Biochemist: The target is a glutaredoxin domain-containing protein from Actinomyces, and the binder is an antibody Fv made of a VH and a VL chain. Residues are numbered sequentially along each chain.
Target sequence: MMGTHDHRTPWLDVYTLPSCPQCEQTLHHIDHIGARHRARPLADHPDAQALAAEHHVSSAPVVVAMSPVGLVAGVWGGHRPDLIRAHLEAFSDVPSVWDETEEAAS
Starting design: VH: QVQLQESGPGLVAPSQSLSITCTVSGFSLTSYDVNWVRQPPGKGLEWLGMIAYNGGTYYNSALKSRLSISKDNSKSQVFLKMNSLHTDDTARYYCARDTKMVMAYWGQGTTVTVSS VL: DIVLTQSPASLSASVGETVTITCRASGNIYDELAWYQQKQGKSPQLLVYYADKLADGVPSRFSGSGSGTQYSLKINSLQPDDFGSYYCQHSFSFPYTFGGGTKLEIK

Structure prediction before any mutation:
């Protein structure tokens, strides 16, 4: 059951390994692009391990992209900022790199 | 409005340390990353490092042993320190705000000359 | 580390011509590439981000393209104000790196 703020928003489940540079890069990117996400250790999640095997994912992090209604929309491995952007674009506009403060202030 | 301003020593002797301050306004250092970039005279741009919104730091591989980036969120200041200066470290030094992995806002830069 | 190789290192062209600058990455950077323009004595200015998105206020005669390891910046109908240096830069992974630059001279 989701609140009004979370209703109809996509998210990313990011399954990580210890000492994982690509995991760090992925979470850094997700934080800055503002995507809703959860970070979890891969070792504790047999369901994610099974999805990784099914999709032939061989590198960390294992990323499971979730639609707003909770369906798996994609599964990949490694740091893929292009796939992160594509998933978000399916449900929202391309992010602006400029602050919008001047329009809002006047 | 977003602004960044670098302030440094101008002239520094070899083997000494360089300290440059980037003072920011119009945004919070707890919300955005700041990059450091330098440019030797007549040469290209070289990424030096970044301090992330949460305090994490990342460095140019070749310079990592001589660099330190820190910040004071309450003073809106980011600090670059470089040890063991060589004449090759003569450059214009910039800070730039990272917005969604892109450097859209740059300071005007400050020139540092390393000379005897 | 990802190395970006820009070519050409320098380029002379006439007003009205179309020029293309290339940036080759040593590994796949998945469109995490930006282009900057630097006019003499000025700070770099963002032109293109995410390989093909034009920054606000940049004239539409500029365009970026490419994917994987091969990227390009195209300037249609070259204007006198376009002379200066151009740099590609990736933000795919740490450390970030810049290409070596392309100096564009008009005439």
């Amino acid at each position: 059951m989701m609140g009004t703020h979370d209703h109809r928003t996509p998210w990313l489940d990011v399954y990580t390994l210890p000492s994982c540079p690509q995991c760090e890069q992925t979470l850094h990117h997700i934080d800055h692009i503002g995507a809703r996400h959860r970070a979890r250790p891969l070792a504790d999640h047999p369901d994610a391990q099974a999805l990784a095997a099914e999709h032939h994912v061989s590198s960390a992090p294992v990323v499971v992209a979730m639609s707003p209604v909770g369906l798996v929309a994609g599964v990949w491995g490694g740091h893929r900022p292009d796939l992160i952007r594509a998933h978000l674009e399916a449900f929202s506009d391309v992010p602006s790199v400029w602050d919008e403060t001047e329009e809002a202030a006047s | 409005q977003v602004q960044l301003q670098e302030s440094g020593p101008g002239l520094v002797a070899p083997s000494q340390s360089l300290s440059i301050t980037c003072t920011v306004s119009g945004f919070s250092l707890t919300s955005y990353d700041v990059n450091w970039v330098r440019q030797p005279p007549g040469k290209g741009l070289e990424w030096l490092g970044m301090i992330a919104y949460n305090g994490g730091t990342y460095y140019n591989s070749a310079l990592k042993s001589r660099l330190s980036i820190s910040k004071d969120n309450s003073k809106s200041q980011v600090f670059l320190k470089m040890n063991s200066l060589h004449t090759d470290d003569t450059a214009r030094y910039y800070c730039a705000r990272d917005t969604k992995m892109v450097m859209a806002y740059w300071g005007q830069g400050t020139t540092v000359t390393v000379s005897s | 580390d990802i190395v970006l190789t820009q070519s050409p290192a320098s380029l002379s062209a006439s007003v009205g011509e179309t020029v293309t600058i290339t940036c080759r990455a040593s590994g796949n950077i998945y469109d995490e590439l930006a282009w900057y323009q630097q006019k003499q004595g000025k700070s770099p200015q963002l032109l293109v981000y995410y390989a093909d998105k034009l920054a606000d206020g940049v004239p539409s005669r500029f365009s970026g393209s490419g994917s994987g390891t091969q990227y390009s910046l195209k300037i249609n109908s070259l204007q006198p104000d376009d002379f200066g240096s151009y740099y590609c830069q990736h933000s795919f992974s740490f450390p970030y790196t810049f290409g070596g630059g392309t100096k564009l001279e008009i005439k």
Where does the antibody sit?

Structural biologist: Mostly on target helices. VH faces Glu24, His28, His29, Asp31, His32 and Ile33; VL covers Gln25, the loop residues His79 and Arg80, then Pro81, Asp82, Arg85 and Glu89. Nobody has measured any affinity here: the structures and the binding outcomes alike are computed predictions.

Biochemist: Trial 1 concerns CDR-L2. In a hypothetical where the starting design acquires VL Ala55 to Val, which direction would binding move?

Structural biologist: Probably nowhere; it stays flat, and the starting design remains the best design so far. Ala55 only grazes the target's Trp98, and the model cannot place Val55 reliably. With so little contact at stake, a slightly larger side chain probably has little to change.

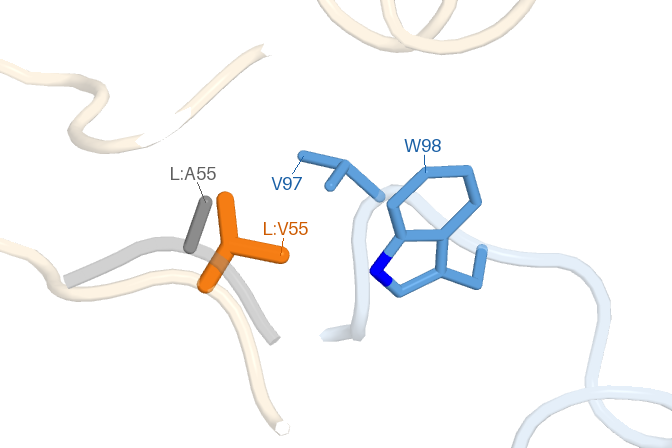
VL Ala55 to Val beside target Val97 and Trp98, with the old side chain in gray, the new one in orange and the target's residues in blue. Throughout, dashed lines are the polar contacts of just the one model drawn; the description keeps to bonds found in a majority of the models.

Biochemist: Trial 2 moves to CDR-L1. What would you expect VL Tyr30 to Asn to do to the strength of binding, if anything?

Structural biologist: Probably weaken it, so Tyr30 stays. Tyr30 lies against the target's Arg80, Pro81 and Asp82, and its backbone hydrogen-bonds to Arg85. Asn30 has no reliable predicted placement. The likely loss is the broad aromatic face, which a small polar side chain cannot replace.

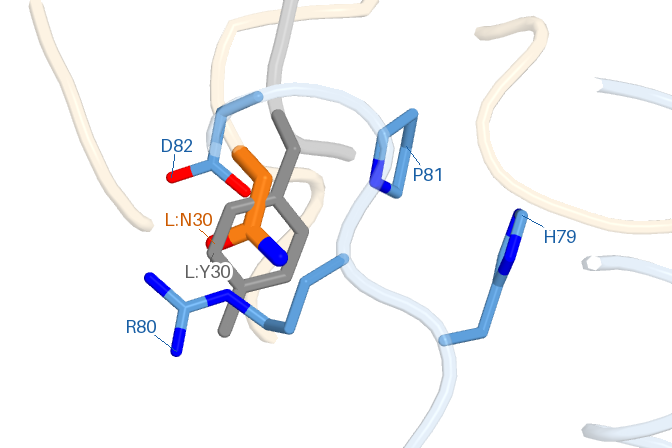
VL Tyr30 to Asn near target His79, Arg80, Pro81 and Asp82.

Biochemist: Trial 3 pairs VH Met101 to Leu, in CDR-H3, with VL Phe92 to Asp, in CDR-L3. In the computational model, do they tighten or loosen the complex?

Structural biologist: They loosen it, and neither is kept. Met101 rests on target His28 and His29. Phe92 covers His79 and Pro81, with a backbone hydrogen bond to His79. Neither replacement is placed with confidence. Swapping an aromatic ring for a charged Asp against Pro81 looks unfavorable, but the pair was tried together, so the blame can't be divided.

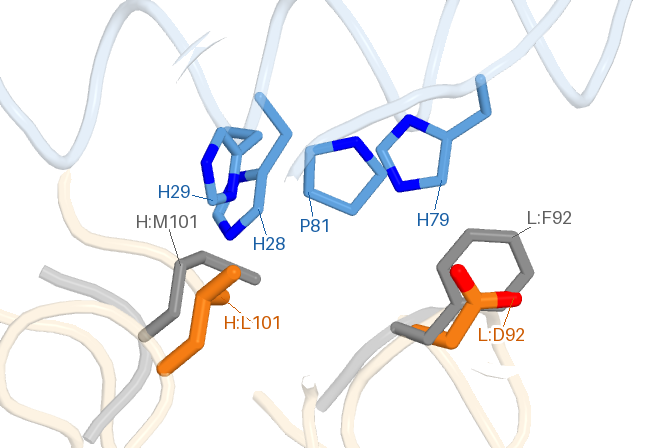
VH Met101 to Leu and VL Phe92 to Asp, with target His28, His29, His79 and Pro81.

Biochemist: Trial 4 is back in CDR-L2. If the best design so far acquires VL Lys53 to Arg, which direction would binding move?

Structural biologist: Upward, most likely, and Arg53 is carried forward. Lys53 packs against target Val94; Arg53 instead forms a salt bridge with Glu89. That opposite-charge pairing may explain the gain, despite two costs: Arg53 sits near the like-charged Arg85, and the backbone hydrogen bond from VL Tyr30 to Arg85 disappears.

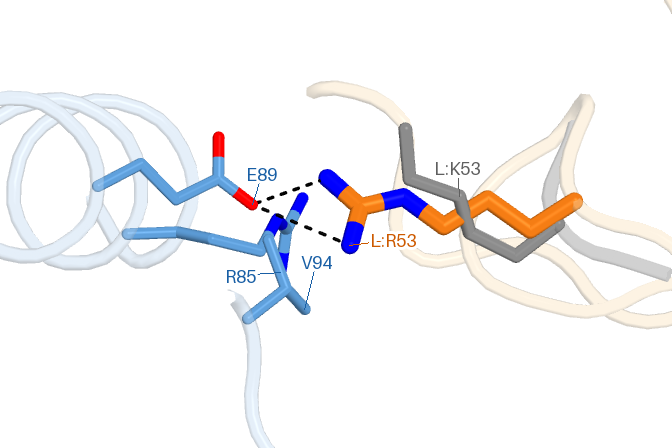
VL Lys53 to Arg with target Arg85, Glu89 and Val94.

Biochemist: Trial 5 combines VH Lys100 to Asn and VH Tyr105 to Ser, both in CDR-H3, with VL Tyr30 to Arg. What would you expect them to do to binding?

Structural biologist: Probably weaken it badly; all three are dropped. Before the change, Lys100 packs on target Ile33 and Pro95, Tyr105 on Trp98, and Tyr30 on Arg80 and Asp82. None of the replacements has a dependable position. Two aromatic rings vanish at once, a plausible cause, though no single mutation can be singled out.

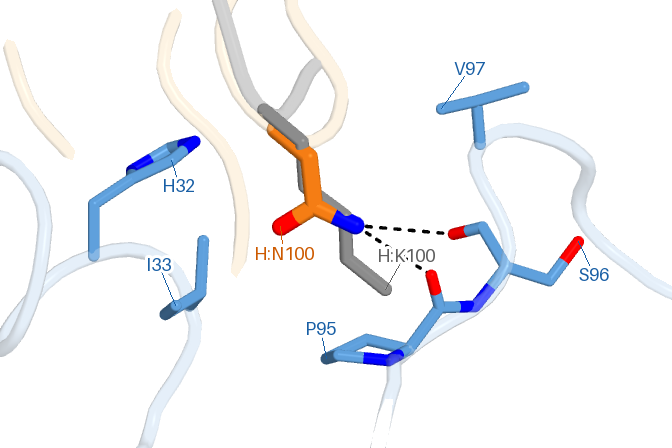
VH Lys100 to Asn near target His32, Ile33, Pro95, Ser96 and Val97.

Biochemist: Trial 6 is a single mutation in CDR-H2, VH Tyr58 to Thr. Does the modelled complex tighten or loosen?

Structural biologist: It loosens, by a large margin, so Tyr58 stays. Tyr58 both hydrogen-bonds to target Glu24 and packs on it. Thr58 can't be placed confidently. Thr keeps a hydroxyl but is much smaller and has no ring, so it probably cannot fill both roles.

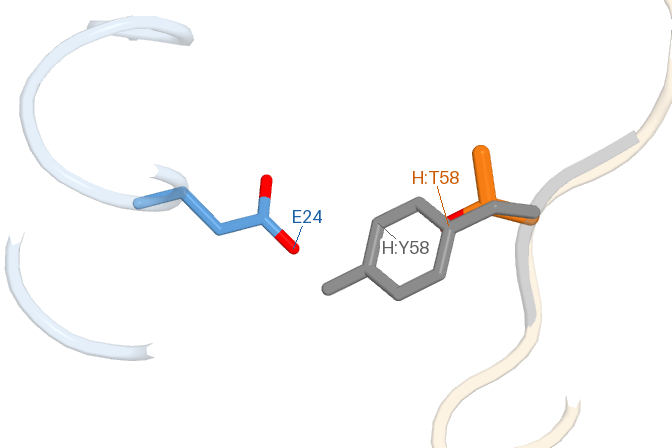
VH Tyr58 to Thr near target Glu24, with the variant laid onto the earlier design's pose.

Biochemist: Trial 7 joins VH Gly26 to Arg, in CDR-H1, with VL Tyr30 to Gly. Which direction would binding move?

Structural biologist: Downward, most likely, and far; the best design so far is unchanged. Gly26 has no steady target contact, while Tyr30 packs on Arg80 and Asp82. Neither new residue is positioned reliably. Gly30 has no side chain to cover that surface, a likely contributor, though Arg26 may matter too.

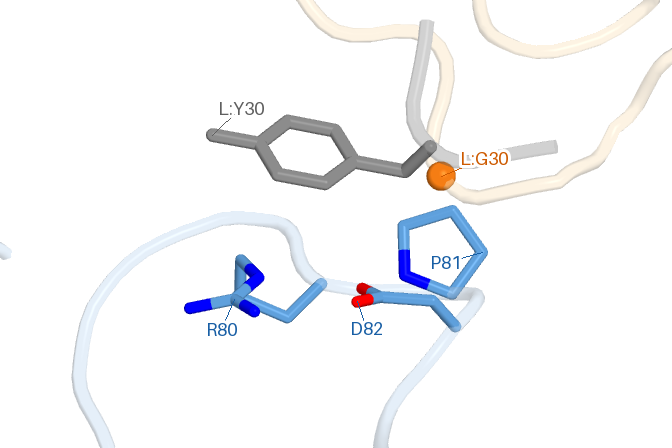
VL Tyr30 to Gly with target Arg80, Pro81 and Asp82.

Biochemist: Trial 8 takes VH Lys100 to Arg, VH Met101 to His and, in CDR-L3, VL Ser93 to Asn. What would you expect from the three together?

Structural biologist: Probably nothing, and none is adopted. Arg100 keeps its packing on target Pro95 but loses Ile33. His101 leaves His28, hydrogen-bonds to His29 and packs on His29 and His32. Asn93 packs on Gln25, which Ser93 only brushes. Gains and losses may cancel.

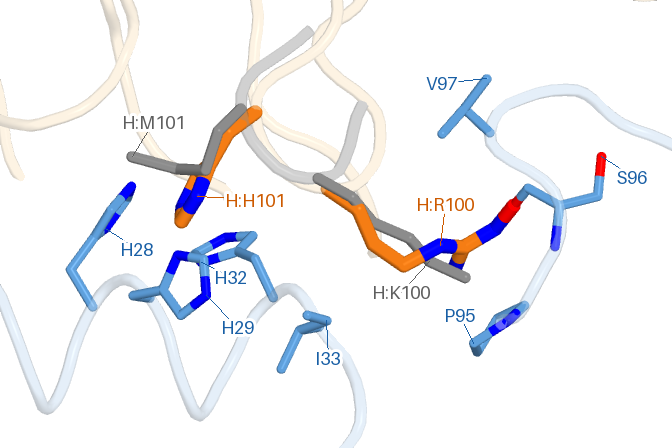
VH Lys100 to Arg and Met101 to His, with target His28, His29, His32, Ile33, Pro95, Ser96 and Val97.

Biochemist: Trial 9 pairs VH Lys100 to Gln with VL Arg53 to Ala. In the computational model, tighter or looser?

Structural biologist: Looser, and both are rejected. Lys100 had packed on target Ile33 and Pro95, and Arg53 had its salt bridge with Glu89. Neither new side chain gets a confident placement. Ala53 cannot pair with Glu89's charge, which may be part of the loss, but the effects aren't separated.

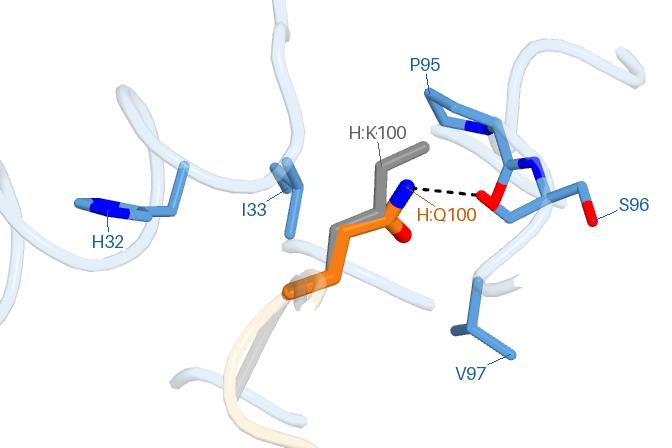
VH Lys100 to Gln near target His32, Ile33, Pro95, Ser96 and Val97.

Biochemist: Trial 10 stays in CDR-H3, with VH Arg97 to Phe and VH Lys100 to Thr. Which direction?

Structural biologist: Downward, most likely, so both originals remain. Arg97 makes a salt bridge with target Asp99, and Lys100 packs on Ile33 and Pro95. The model is unsure where either replacement goes. Phe97 has no charge to offer Asp99, one possible reason; Thr100 is also shorter than Lys.

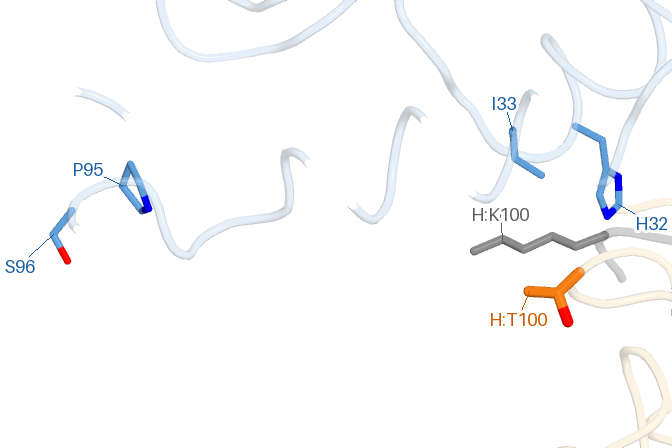
VH Lys100 to Thr with target His32, Ile33, Pro95 and Ser96.

Biochemist: Trial 11 adds VH Gly56 to Lys, in CDR-H2, together with VH Lys100 to Arg. What would you expect them to do to the strength of binding?

Structural biologist: Probably strengthen it, and both are carried forward. Arg100 keeps Ile33 and Pro95, and its side chain adds hydrogen bonds to the backbone of Pro95 and Ser96. VL Phe94 also gains a backbone hydrogen bond to Gln25. Position 56 has no steady target contact before or after. Arg100's extra bonds may help, but Lys56's share is unknown.

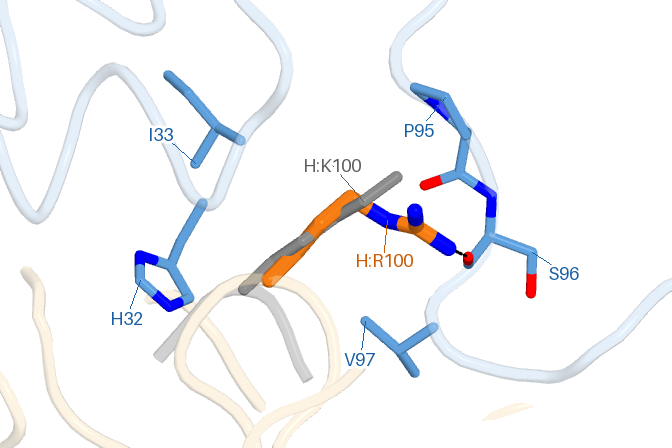
VH Lys100 to Arg with target His32, Ile33, Pro95, Ser96 and Val97.

Biochemist: Trial 12 tests VL Ser93 to Asn alone. Does it tighten or loosen the complex?

Structural biologist: Neither; the predicted binding is essentially unchanged, and Ser93 stays. Both residues pack on target Gln25, though VH Arg100 loses its packing on Ile33. Two small polar side chains probably serve about equally well beside a polar Gln.

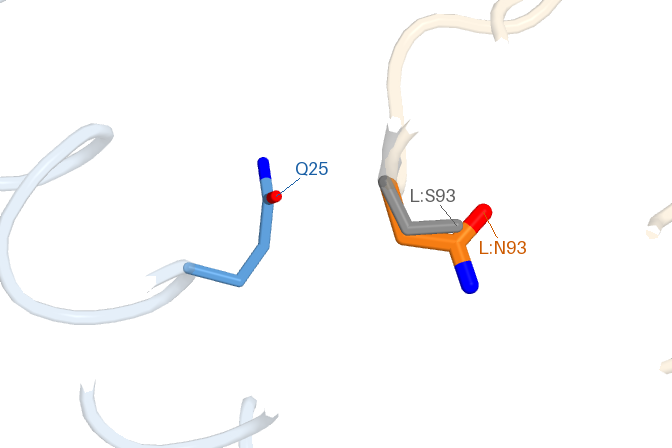
VL Ser93 to Asn beside target Gln25.

Biochemist: Trial 13 combines VH Met101 to Phe with VL Glu32 to Met, in CDR-L1, and VL Tyr50 to Gln, in CDR-L2. Which direction would binding move?

Structural biologist: Upward, most likely, and all three are carried forward. Phe101 packs on target His29, His32 and Ile33, where Met101 had touched His28 and His29. Met32 gives up Glu32's salt bridge with Arg85 but packs on His29 as well as Pro81. Gln50 still packs on Arg85. More nonpolar contact may outweigh the lost salt bridge, though the three aren't separated here.

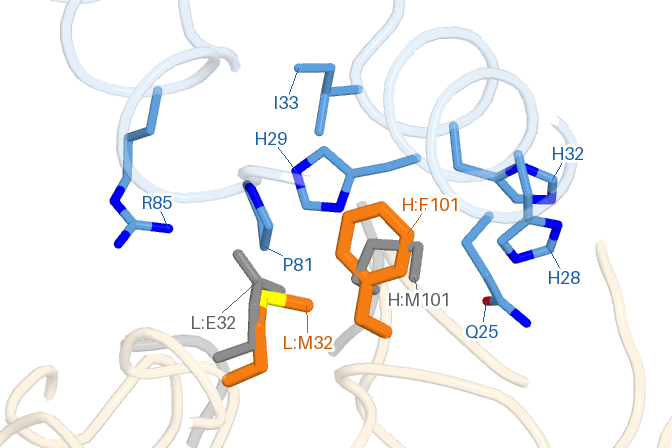
VH Met101 to Phe and VL Glu32 to Met, with target Gln25, His28, His29, His32, Ile33, Pro81 and Arg85.

Biochemist: Trial 14 is VL Phe92 to Tyr alone. What effect would you expect?

Structural biologist: Probably nothing, and Phe92 stays. Tyr92 retains the packing on target His79 and Pro81 and the backbone hydrogen bond to His79. Its side chain adds a hydrogen bond to His79's backbone, while VH Arg100 loses packing on Ser96. The preserved aromatic ring probably accounts for the tolerance.

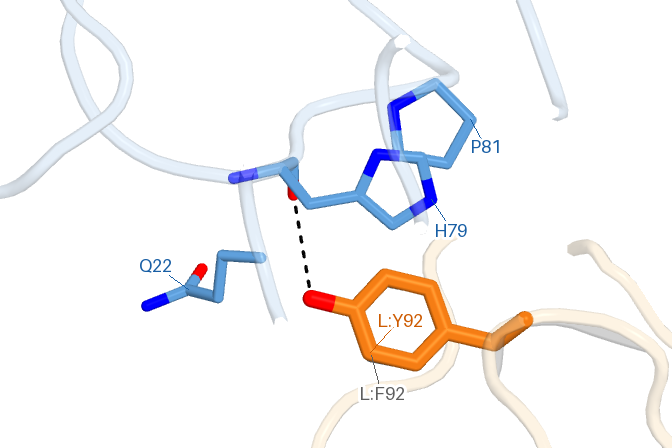
VL Phe92 to Tyr with target Gln22, His79 and Pro81.

Biochemist: Trial 15 changes VH Thr99 to His, in CDR-H3. Tighter or looser in the model?

Structural biologist: Tighter, and His99 is carried forward. The contacts don't explain it: Thr99 packs on target Val97, whereas His99 has no steady contact, and VH Arg100 loses its hydrogen bond to Ser96's backbone.

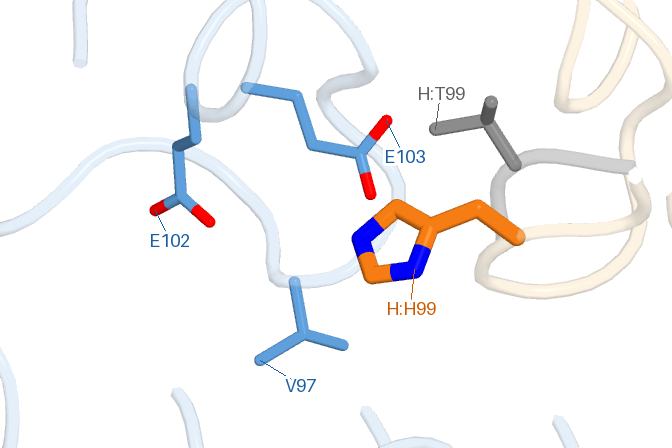
VH Thr99 to His near target Val97, Glu102 and Glu103.

Biochemist: Trial 16 puts back two starting residues, VL Met32 to Glu and VL Gln50 to Tyr, while VH Phe101 stays. Which direction?

Structural biologist: Downward, most likely, and steeply; Met32 and Gln50 are retained. Glu32 regains the salt bridge with target Arg85 but loses His29. Tyr50 packs on Arg85 and Val97, and Arg53 again pairs with Glu89. The whole pose shifts, so added charge pairing evidently doesn't compensate in the prediction. The two mutations remain unseparated.

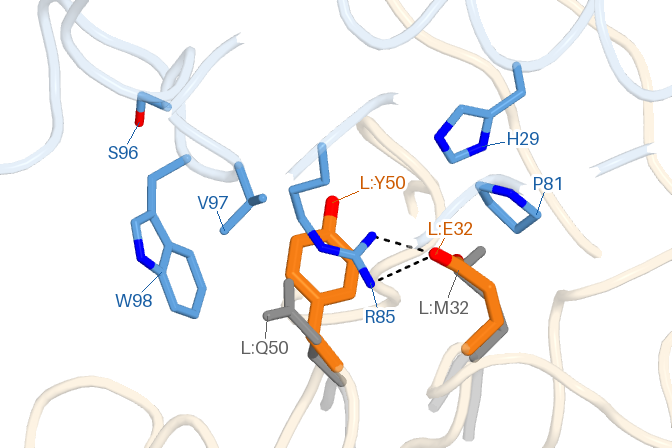
VL Met32 to Glu and Gln50 to Tyr, with target His29, Pro81, Arg85, Ser96, Val97 and Trp98.

Biochemist: Trial 17 pairs VH Ala52 to Thr, in CDR-H2, with VH Arg100 to Lys. What would you expect?

Structural biologist: Probably a stronger complex, and both are carried forward. Again the contacts give no clear reason. Thr52 just grazes target His28, and Lys100 just grazes His32, after Arg100's hydrogen bond to Val97's backbone is lost.

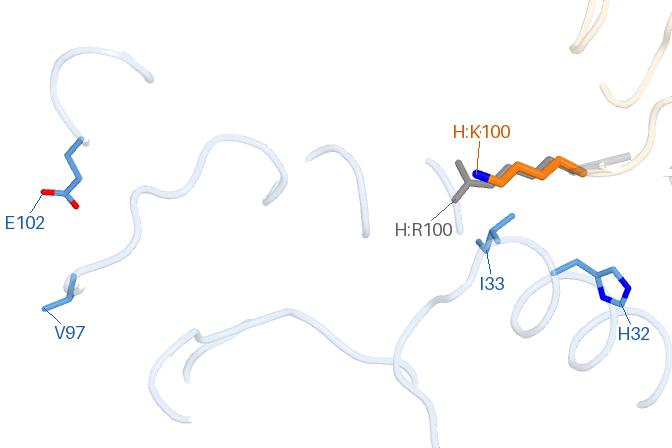
VH Arg100 to Lys with target His32, Ile33, Val97 and Glu102.

Biochemist: Which design finishes as the overall best?

Structural biologist: The one from trial 17, predicted to bind far better than the start. It carries VH Thr52, Lys56, His99 and Phe101, and VL Met32, Gln50 and Arg53; VH position 100 is back to its original Lys.
Final design: VH: QVQLQESGPGLVAPSQSLSITCTVSGFSLTSYDVNWVRQPPGKGLEWLGMITYNGKTYYNSALKSRLSISKDNSKSQVFLKMNSLHTDDTARYYCARDHKFVMAYWGQGTTVTVSS VL: DIVLTQSPASLSASVGETVTITCRASGNIYDMLAWYQQKQGKSPQLLVYQADRLADGVPSRFSGSGSGTQYSLKINSLQPDDFGSYYCQHSFSFPYTFGGGTKLEIK

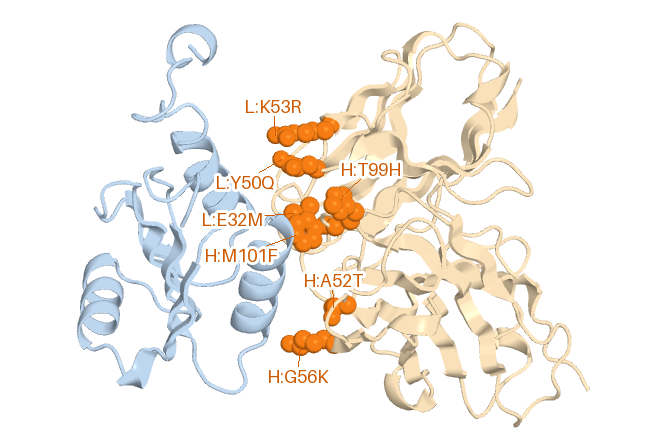
The whole final complex, with the target in pale blue, the binder in pale orange and the side chains that differ from the start as orange spheres.

Biochemist: What does this target want from a binder?

Structural biologist: The predictions favor aromatic and nonpolar side chains over the helix and its neighboring loop, with polar groups at a few points. VL Tyr30 should stay: Asn alone weakens predicted binding, and Arg and Gly appear only in losing combinations. VL Phe92 needs a ring; Tyr is equivalent, while Asp appears in a losing pair. VH Tyr58 should keep its hold on Glu24. VH Phe101 suits His29, His32 and Ile33, and VL Met32 with Gln50 suits His29, Pro81 and Arg85, though these gains came in combination.

VL Arg53 is favored over Lys, but its salt bridge with Glu89 is absent from the final contacts. At VH 100, keep a basic residue: Asn, Gln and Thr all appear in losing combinations. VH His99 helps for reasons unseen. VH Asp33 and Tyr53 contact His32 and Asp31 throughout the start and final models, but were never tested. Avoid shrinking the aromatic contacts, and don't count on an extra salt bridge to repay lost packing.